User: The target is a cupin 2 conserved barrel domain-containing protein from Maritalea, possibly just one domain of it, and the binder is an antibody Fv.

Target: MRVKFDDLLEKLPGPATRKWPNGVWFAPAFNSDTLSVQLYTPKTGTYPTPPGVNIIYLAIRGRADVSISGVRHDMQIGDVVPVEADVPHEFVSFTSDFAVYVVFWRSLAQIKKREKAKAEAKRKAEENA

Starting antibody: VH: EVQLQQSGTVLARPGASVKMSCKASGYTFTDYIMHWVKQRPGQGLEWIGTINPSSGFTSYNQKFKGKAKLTAVTSASTAYMEVSSLTNEDSAVYYCTRESLKSDHGFDYWGQGTSVTVSS VL: DVLMTQTPLSLPVSLGDQASISCRSSQSVVDFGDDTYLEWYLQKPGQSPKLLIYKVSNRFSGVPDRFSGSGSGTDFTLKISRVEAEDLGVYYCFQYFFVPTFGGGTKLEIK

Predicted structure:
Amino acid sequence: MRVKFDDLLEKLPGPATRKWPNGVWFAPAFNSDTLSVQLYTPKTGTYPTPPGVNIIYLAIRGRADVSISGVRHDMQIGDVVPVEADVPHEFVSFTSDFAVYVVFWRSLAQIKKREKAKAEAKRKAEENA
Amino acid sequence: EVQLQQSGTVLARPGASVKMSCKASGYTFTDYIMHWVKQRPGQGLEWIGTINPSSGFTSYNQKFKGKAKLTAVTSASTAYMEVSSLTNEDSAVYYCTRESLKSDHGFDYWGQGTSVTVSS
Amino acid sequence: DVLMTQTPLSLPVSLGDQASISCRSSQSVVDFGDDTYLEWYLQKPGQSPKLLIYKVSNRFSGVPDRFSGSGSGTDFTLKISRVEAEDLGVYYCFQYFFVPTFGGGTKLEIK
Repeated sequence: MRVKFDDLLEKLPGPATRKWPNGVWFAPAFNSDTLSVQLYTPKTGTYPTPPGVNIIYLAIRGRADVSISGVRHDMQIGDVVPVEADVPHEFVSFTSDFAVYVVFWRSLAQIKKREKAKAEAKRKAEENA
Repeated sequence: EVQLQQSGTVLARPGASVKMSCKASGYTFTDYIMHWVKQRPGQGLEWIGTINPSSGFTSYNQKFKGKAKLTAVTSASTAYMEVSSLTNEDSAVYYCTRESLKSDHGFDYWGQGTSVTVSS
Repeated sequence: DVLMTQTPLSLPVSLGDQASISCRSSQSVVDFGDDTYLEWYLQKPGQSPKLLIYKVSNRFSGVPDRFSGSGSGTDFTLKISRVEAEDLGVYYCFQYFFVPTFGGGTKLEIK
């Protein structure tokens, strides 16, 4: 399977929704239980990221400054920026043409922790019913 | 008593445009996103696009870009859709439906639909 | 784009039967933050669609508890434990993690 950059770009912006009332500025290229790849073209500096998920940013077009734990890093075409789970970060400036692939992934340990937590929550919900 | 009252049946000629309305009542119009859905006779549902009435943001299914245009007039609590360059494939019932900005519900209320028939 | 495949296309039942409707997406519709963007709608003959289930398994207000939704990832099921006459119509699954897409529909009808 091949997903083209231009095809993803044509899908943006996605719909306004409760979570994204001014549109979805990312387009999923691939999505599974353990790995997700999205094209992201930010309009704001904040991209809410899920807890307990590792991130890799792959710069495709334009330029940005990303703040990771308060430290600014220049991000240019071809740059790879990994961000470990739950590390605070945001895009503090970017060119209007900036585009980045975002890879979300979980390690085996993170998968097992998540599955254990879901099973415990289900058991507690059944006990409280 | 939430209501989405859509404008009446349209009979149109090929190449014309139609602008239909969806008037909201019983709730705060700007607390909800408006969506539009197409249903051709005897067929399923197809999402057209959205408008956020408070910001004016719009987004469209790629299939309907250039075909449909969404607007809203907040003072009238009314959303509009214009469908242009009509062909027989545009003959359908068009629904408006809302999505809350404040709760995790889906499309909880739908208009009654506007039937559009395109004939030569 | 995501393809939403519903099975069966037509489901003839007797009143009081259990009914089960399947919806399969061509890709996972689970956001990595564990939100699942899948809903079920019923369109009765001559009416607009109505919301039944949101976020896979949550019944919308006023929906009877004989309706239940389940599933994850790419495979989702709507069950009706005892079909009543008011349940007849066309059922649609719907996802909006990707471009919002309805399934092709499943017509629930009397044998």

Where does the antibody sit?

Reply: The heavy chain mainly covers the target loop from P13 to G23. The light chain meets target P28 and N31 through S36, and reaches K19, R106 and R114. All structures and binding outcomes here are computed, with no experimental support. Antibody residues are marked heavy or light and numbered sequentially along each chain.

User: What does heavy K102E do?

Reply: Heavy K102, in CDR-H3, only grazes target R18. The mutant ranks worse than the starting design, which remains the incumbent, the best design so far. A glutamate near an arginine might look attractive, but no reliable pose emerges to explain the loss.

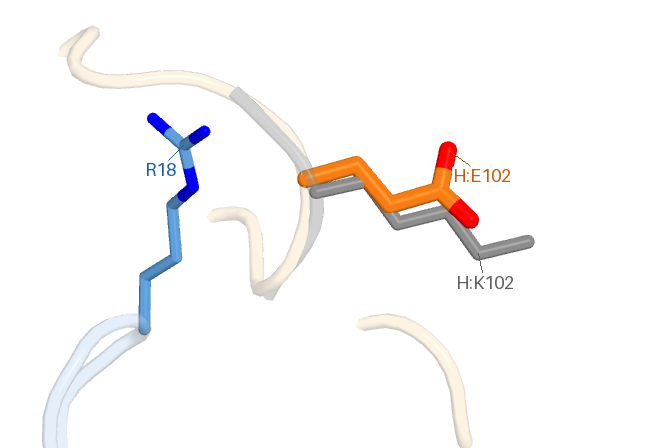
Heavy K102E beside target R18, with the old side chain gray, the new one orange and the target blue. Only one of the repeated predictions is pictured each time, with dashes for its possible hydrogen bonds; the text follows the consensus of the predictions, so the two can differ.

User: And light D31E?

Reply: Light D31, in CDR-L1, forms a salt bridge with target K19. Predicted binding is reduced, and the glutamate cannot be placed with confidence. Since the charge is retained, the extra methylene may spoil the pairing's geometry.

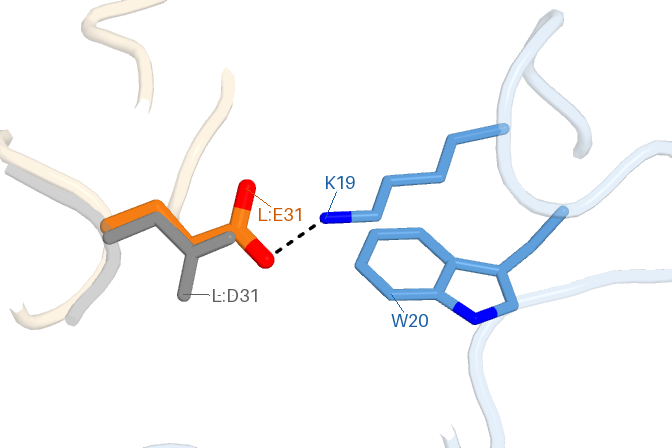
Light D31E with target K19 and W20.

User: What about heavy S59I together with light F98L?

Reply: Heavy S59, in CDR-H2, hydrogen-bonds to the backbone of target P13 and G14, while light F98, in CDR-L3, rests against target P28. This mutant ranks far worse, with no dependable pose. Isoleucine lacks the hydroxyl and leucine the aromatic face, so either or both could be responsible.

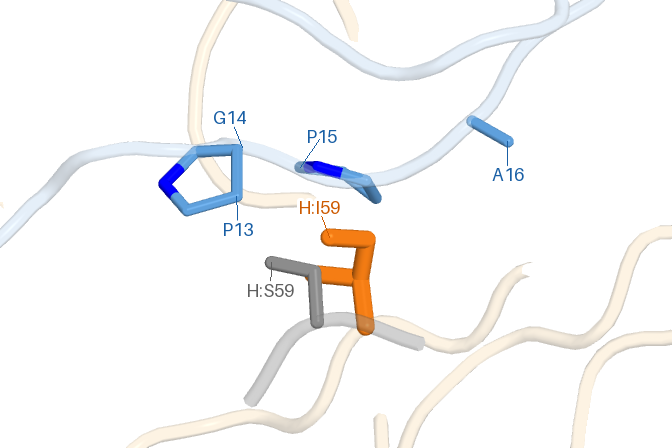
Heavy S59I with target P13, G14, P15 and A16.

User: How does light S28D fare?

Reply: Light S28, in CDR-L1, lies against target N31 and S32, and its backbone hydrogen-bonds to N31. Aspartate is predicted to diminish binding. Its placement is uncertain, but a larger, charged group may fit poorly so near target D33.

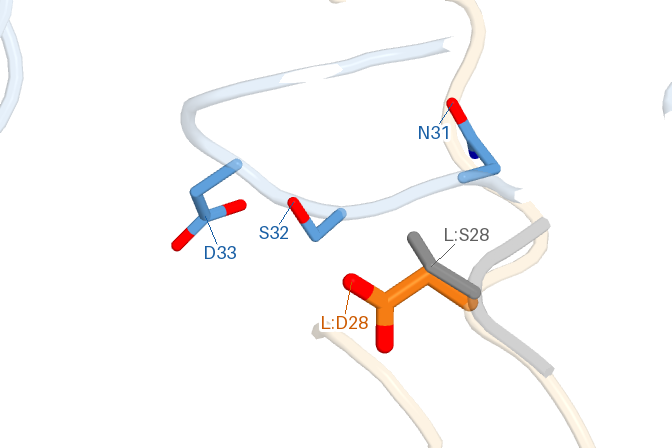
Light S28D with target N31, S32 and D33.

User: What happens with light F32H?

Reply: Light F32, in CDR-L1, contacts target D33 through S36, V53 and F104 through R106, and its backbone hydrogen-bonds to R106. The mutant ranks better and becomes the incumbent. Histidine keeps that bond and the packing against target D33 and T34, and adds a hydrogen bond to the target S32 backbone. Elsewhere, light S28 bonds to target D33, the light D34 backbone bonds to target R114, and light Y96 meets target T17. A smaller, polar ring probably suits this polar loop, despite touching less hydrophobic surface.

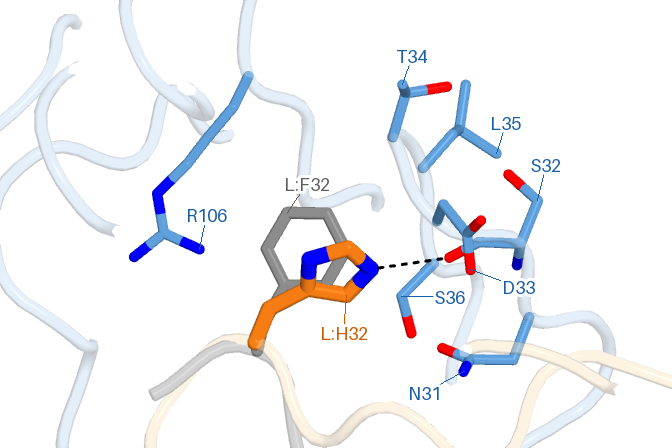
Light F32H with target N31 through S36 and R106.

User: On that background, what does heavy S59V do?

Reply: Heavy S59 still hydrogen-bonds to the backbone of target P13 and G14. Predicted binding is greatly reduced, and no trustworthy pose results. Valine, like the earlier isoleucine, is branched and has no hydroxyl, which suggests that this spot needs a small hydrogen-bonding side chain.

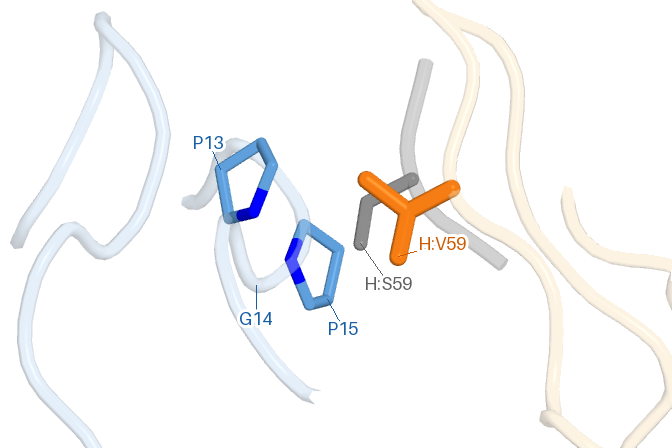
Heavy S59V with target P13, G14 and P15.

User: And light G33Y?

Reply: Light G33, in CDR-L1, just brushes target K19, P50 and R114. The mutant ranks far worse and is set aside. With its pose unresolved, one guess is that the loop, as it stands, cannot accommodate a bulky ring in place of flexible glycine.

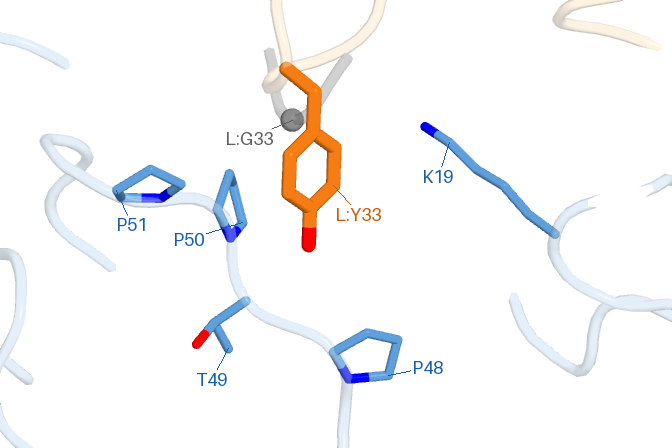
Light G33Y with target K19 and P48 through P51.

User: What comes of heavy L101E?

Reply: Heavy L101, in CDR-H3, leans on target P21. Predicted binding is essentially unchanged, so the incumbent keeps leucine. The backbones of heavy E101 and heavy D31 now hydrogen-bond to target R18, and heavy S103 touches it. However, the salt bridge from heavy D104 to R18 disappears, along with the light D34 backbone bond to target R114 and the light Y96 contact with target T17. The gains and losses seem to cancel.

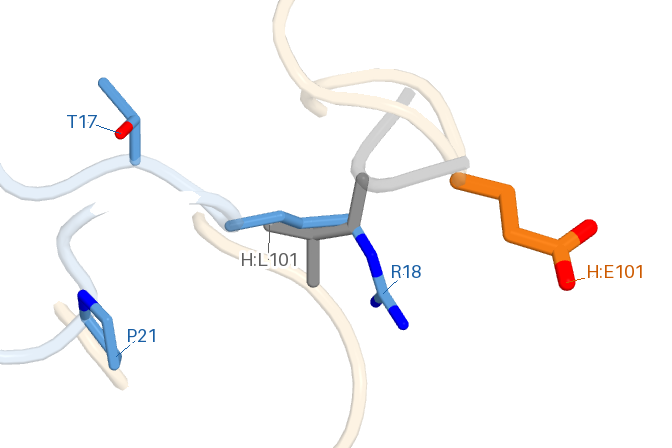
Heavy L101E with target T17, R18 and P21.

User: How about heavy L101F?

Reply: This replaces the same leucine against target P21, and is predicted to diminish binding sharply. No reliable pose is available. Since glutamate is tolerated, the difficulty is probably the ring's bulk and rigidity.

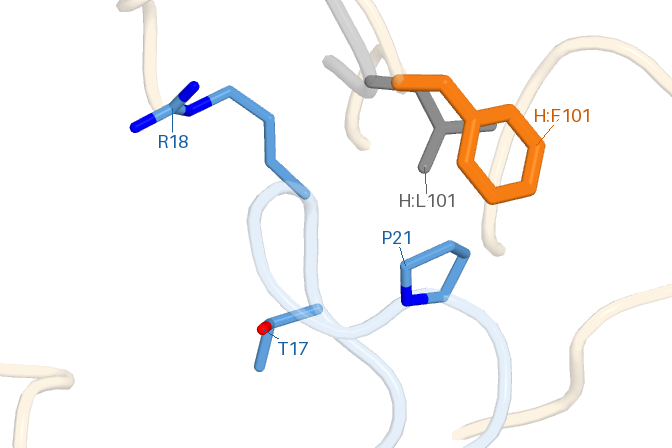
Heavy L101F with target T17, R18 and P21.

User: What if light H32F is combined with light D34G?

Reply: Light H32 bonds to the target S32 backbone and to R106, and touches D33 and T34. In the incumbent, light D34 forms a salt bridge with target K19 and a backbone bond to R114. The pair ranks worse. Phenylalanine regains its broad packing and keeps the R106 bond, but glycine scarcely reaches R114. Light Q27 and S28 lose their bonds to the target N31 backbone, and S28 no longer touches target S32. Undoing the histidine probably costs something, as may removing the charge, but their shares cannot be separated.

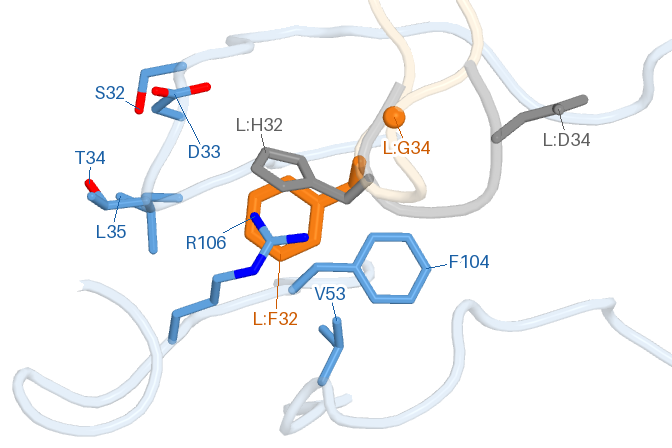
Light H32F and D34G with target S32 through L35, V53, F104 and R106.

User: What is the effect of heavy F57L?

Reply: Heavy F57, in CDR-H2, spans target P13, A16, N22 and G23. Predicted binding is strongly reduced, leaving the pose uncertain. Leucine is also hydrophobic, but probably lacks the broad, flat face needed to bridge both sides of this loop.

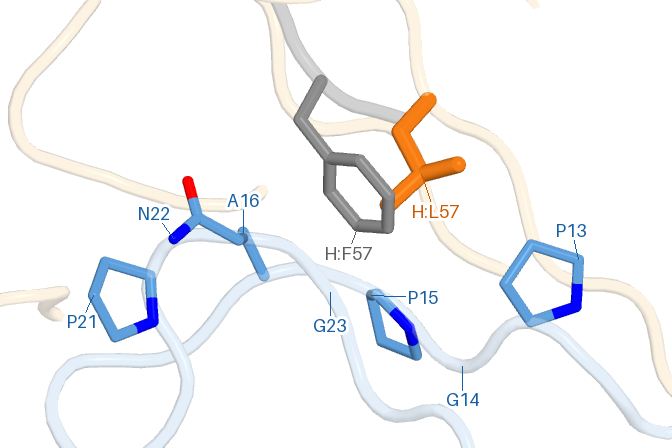
Heavy F57L with target P13 through A16 and P21 through G23.

User: And light V30N together with light G33Y?

Reply: Light V30, in CDR-L1, hydrogen-bonds through its backbone to target N31, and light G33 only skims target K19, P50 and R114. Predicted binding is improved, and both mutations join light H32 in the incumbent. Asparagine keeps the backbone bond. Tyrosine lies against target K19, T49, P50 and P51 and hydrogen-bonds to the backbone of P48 and T49. Light H32 adds a bond to target N31 and contact with P50, while light D34 gains a salt bridge with target K118 and loses its backbone bond to R114.

Aromatic rings pack well against prolines, yet this tyrosine alone ranks far worse on the same background. Asparagine may let the loop present the ring suitably, though its effect without tyrosine is unknown.

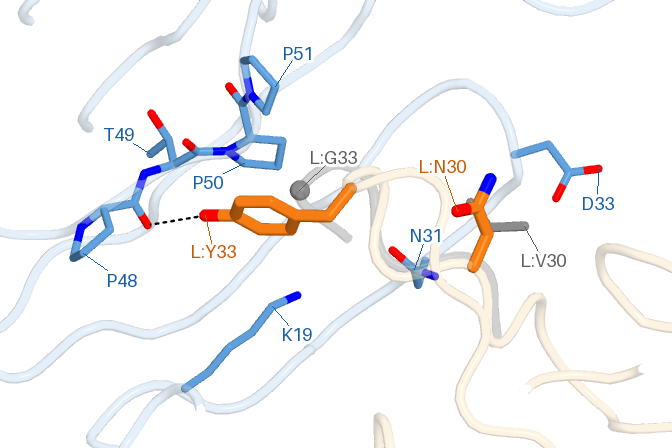
Light V30N and G33Y with target K19, N31, D33 and P48 through P51.

User: What do heavy I33M and heavy F57Y do together?

Reply: Heavy I33, in CDR-H1, touches target A16, and heavy F57 covers target P13, P15, A16, N22 and G23. The mutant ranks far worse and yields no convincing pose. The longer methionine or the added hydroxyl might crowd the loop, but neither can be singled out.

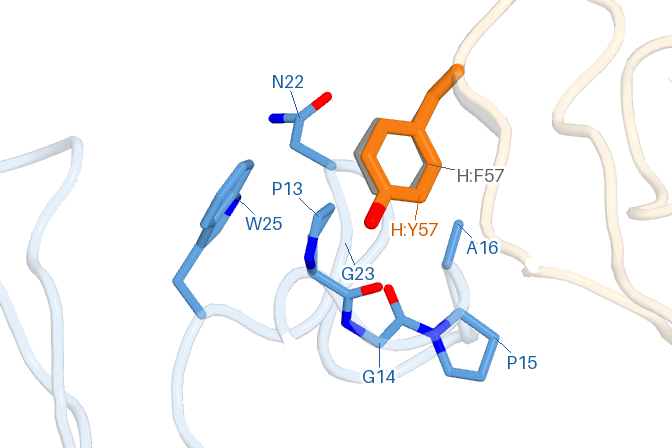
Heavy F57Y, laid onto the earlier design's pose, with target P13 through A16, N22, G23 and W25.

User: How does light Y96F fare?

Reply: Light Y96, in CDR-L3, has no consistent target contact in the incumbent. The mutation is predicted to boost binding and is carried forward. Phenylalanine makes no consistent contact either, and light Y33 loses its bond to the target P48 backbone, so the contacts do not explain the gain.

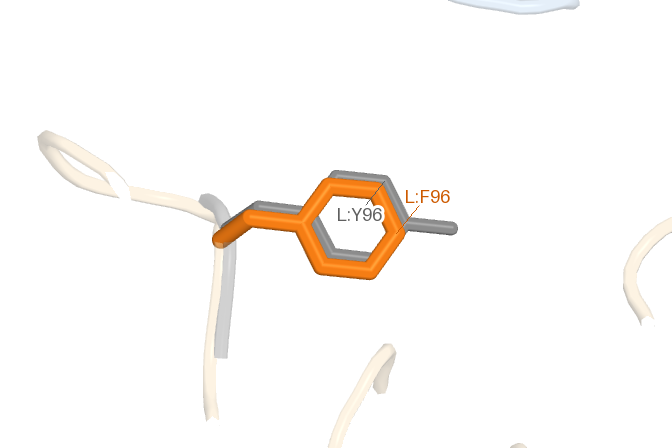
Light Y96F, with no target residue close enough to be drawn.

User: What about light Y33R?

Reply: Light Y33 sits against target T49, P50 and P51 and bonds to the T49 backbone. With arginine, the design ranks far worse. The new side chain touches target F26, Y47 and P50, and hydrogen-bonds to Q38, Y47 and the P48 backbone. Light H32 gains a bond to target R106, but light Q27 loses contact with target F30, and light S28 with target D33. The added hydrogen bonds apparently cannot make up for the lost ring and the disturbance along CDR-L1.

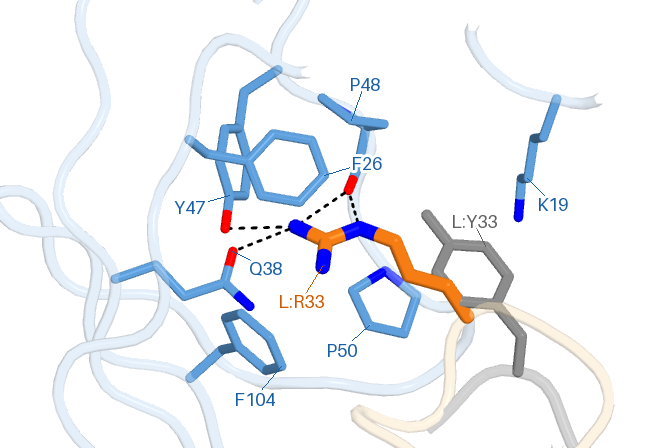
Light Y33R with target F26, Q38, Y47, P48 and P50.

User: Which design ranks best overall?

Reply: The incumbent carrying light V30N, F32H, G33Y and Y96F, with its heavy chain unchanged. It ranks far better than the start, and its predicted interface is moderately confident.

Final antibody: VH: EVQLQQSGTVLARPGASVKMSCKASGYTFTDYIMHWVKQRPGQGLEWIGTINPSSGFTSYNQKFKGKAKLTAVTSASTAYMEVSSLTNEDSAVYYCTRESLKSDHGFDYWGQGTSVTVSS VL: DVLMTQTPLSLPVSLGDQASISCRSSQSVNDHYDDTYLEWYLQKPGQSPKLLIYKVSNRFSGVPDRFSGSGSGTDFTLKISRVEAEDLGVYYCFQFFFVPTFGGGTKLEIK

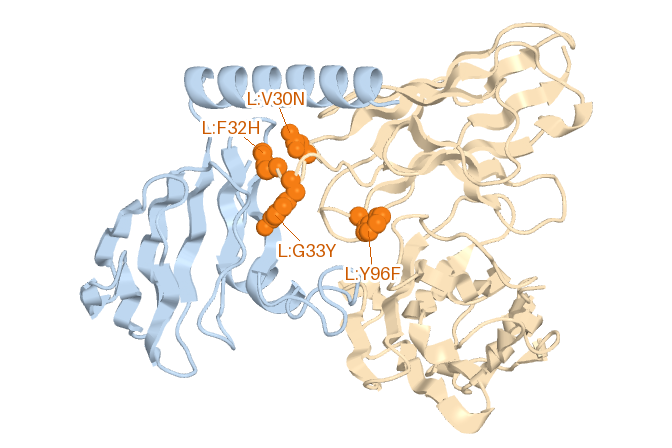
The whole final complex, with the target pale blue, the antibody pale orange and the side chains that differ from the start as orange spheres.

User: So what does this target want from a binder?

Reply: Against the target's P13 to G23 loop, the predictions favor a small hydrogen-bonding serine at heavy 59 and a flat phenylalanine at heavy 57. Heavy 101 accepts leucine or glutamate, and heavy 102 does better with lysine than glutamate.

Along CDR-L1, they favor serine at light 28 and a polar histidine at light 32 against target N31 through T34. Tyrosine at light 33 suits target T49 through P51, provided asparagine accompanies it at light 30. Aspartates at light 31 and 34 pair with target K19 and with R114 and K118, respectively. In CDR-L3, light F97 and F98 cover target P28 and N31, and phenylalanine is preferred at light 96 for unclear reasons.

The predictions argue against branched hydrophobic residues at heavy 59, leucine at heavy 57, phenylalanine at heavy 101, aspartate at light 28, a longer acid at light 31 and arginine at light 33.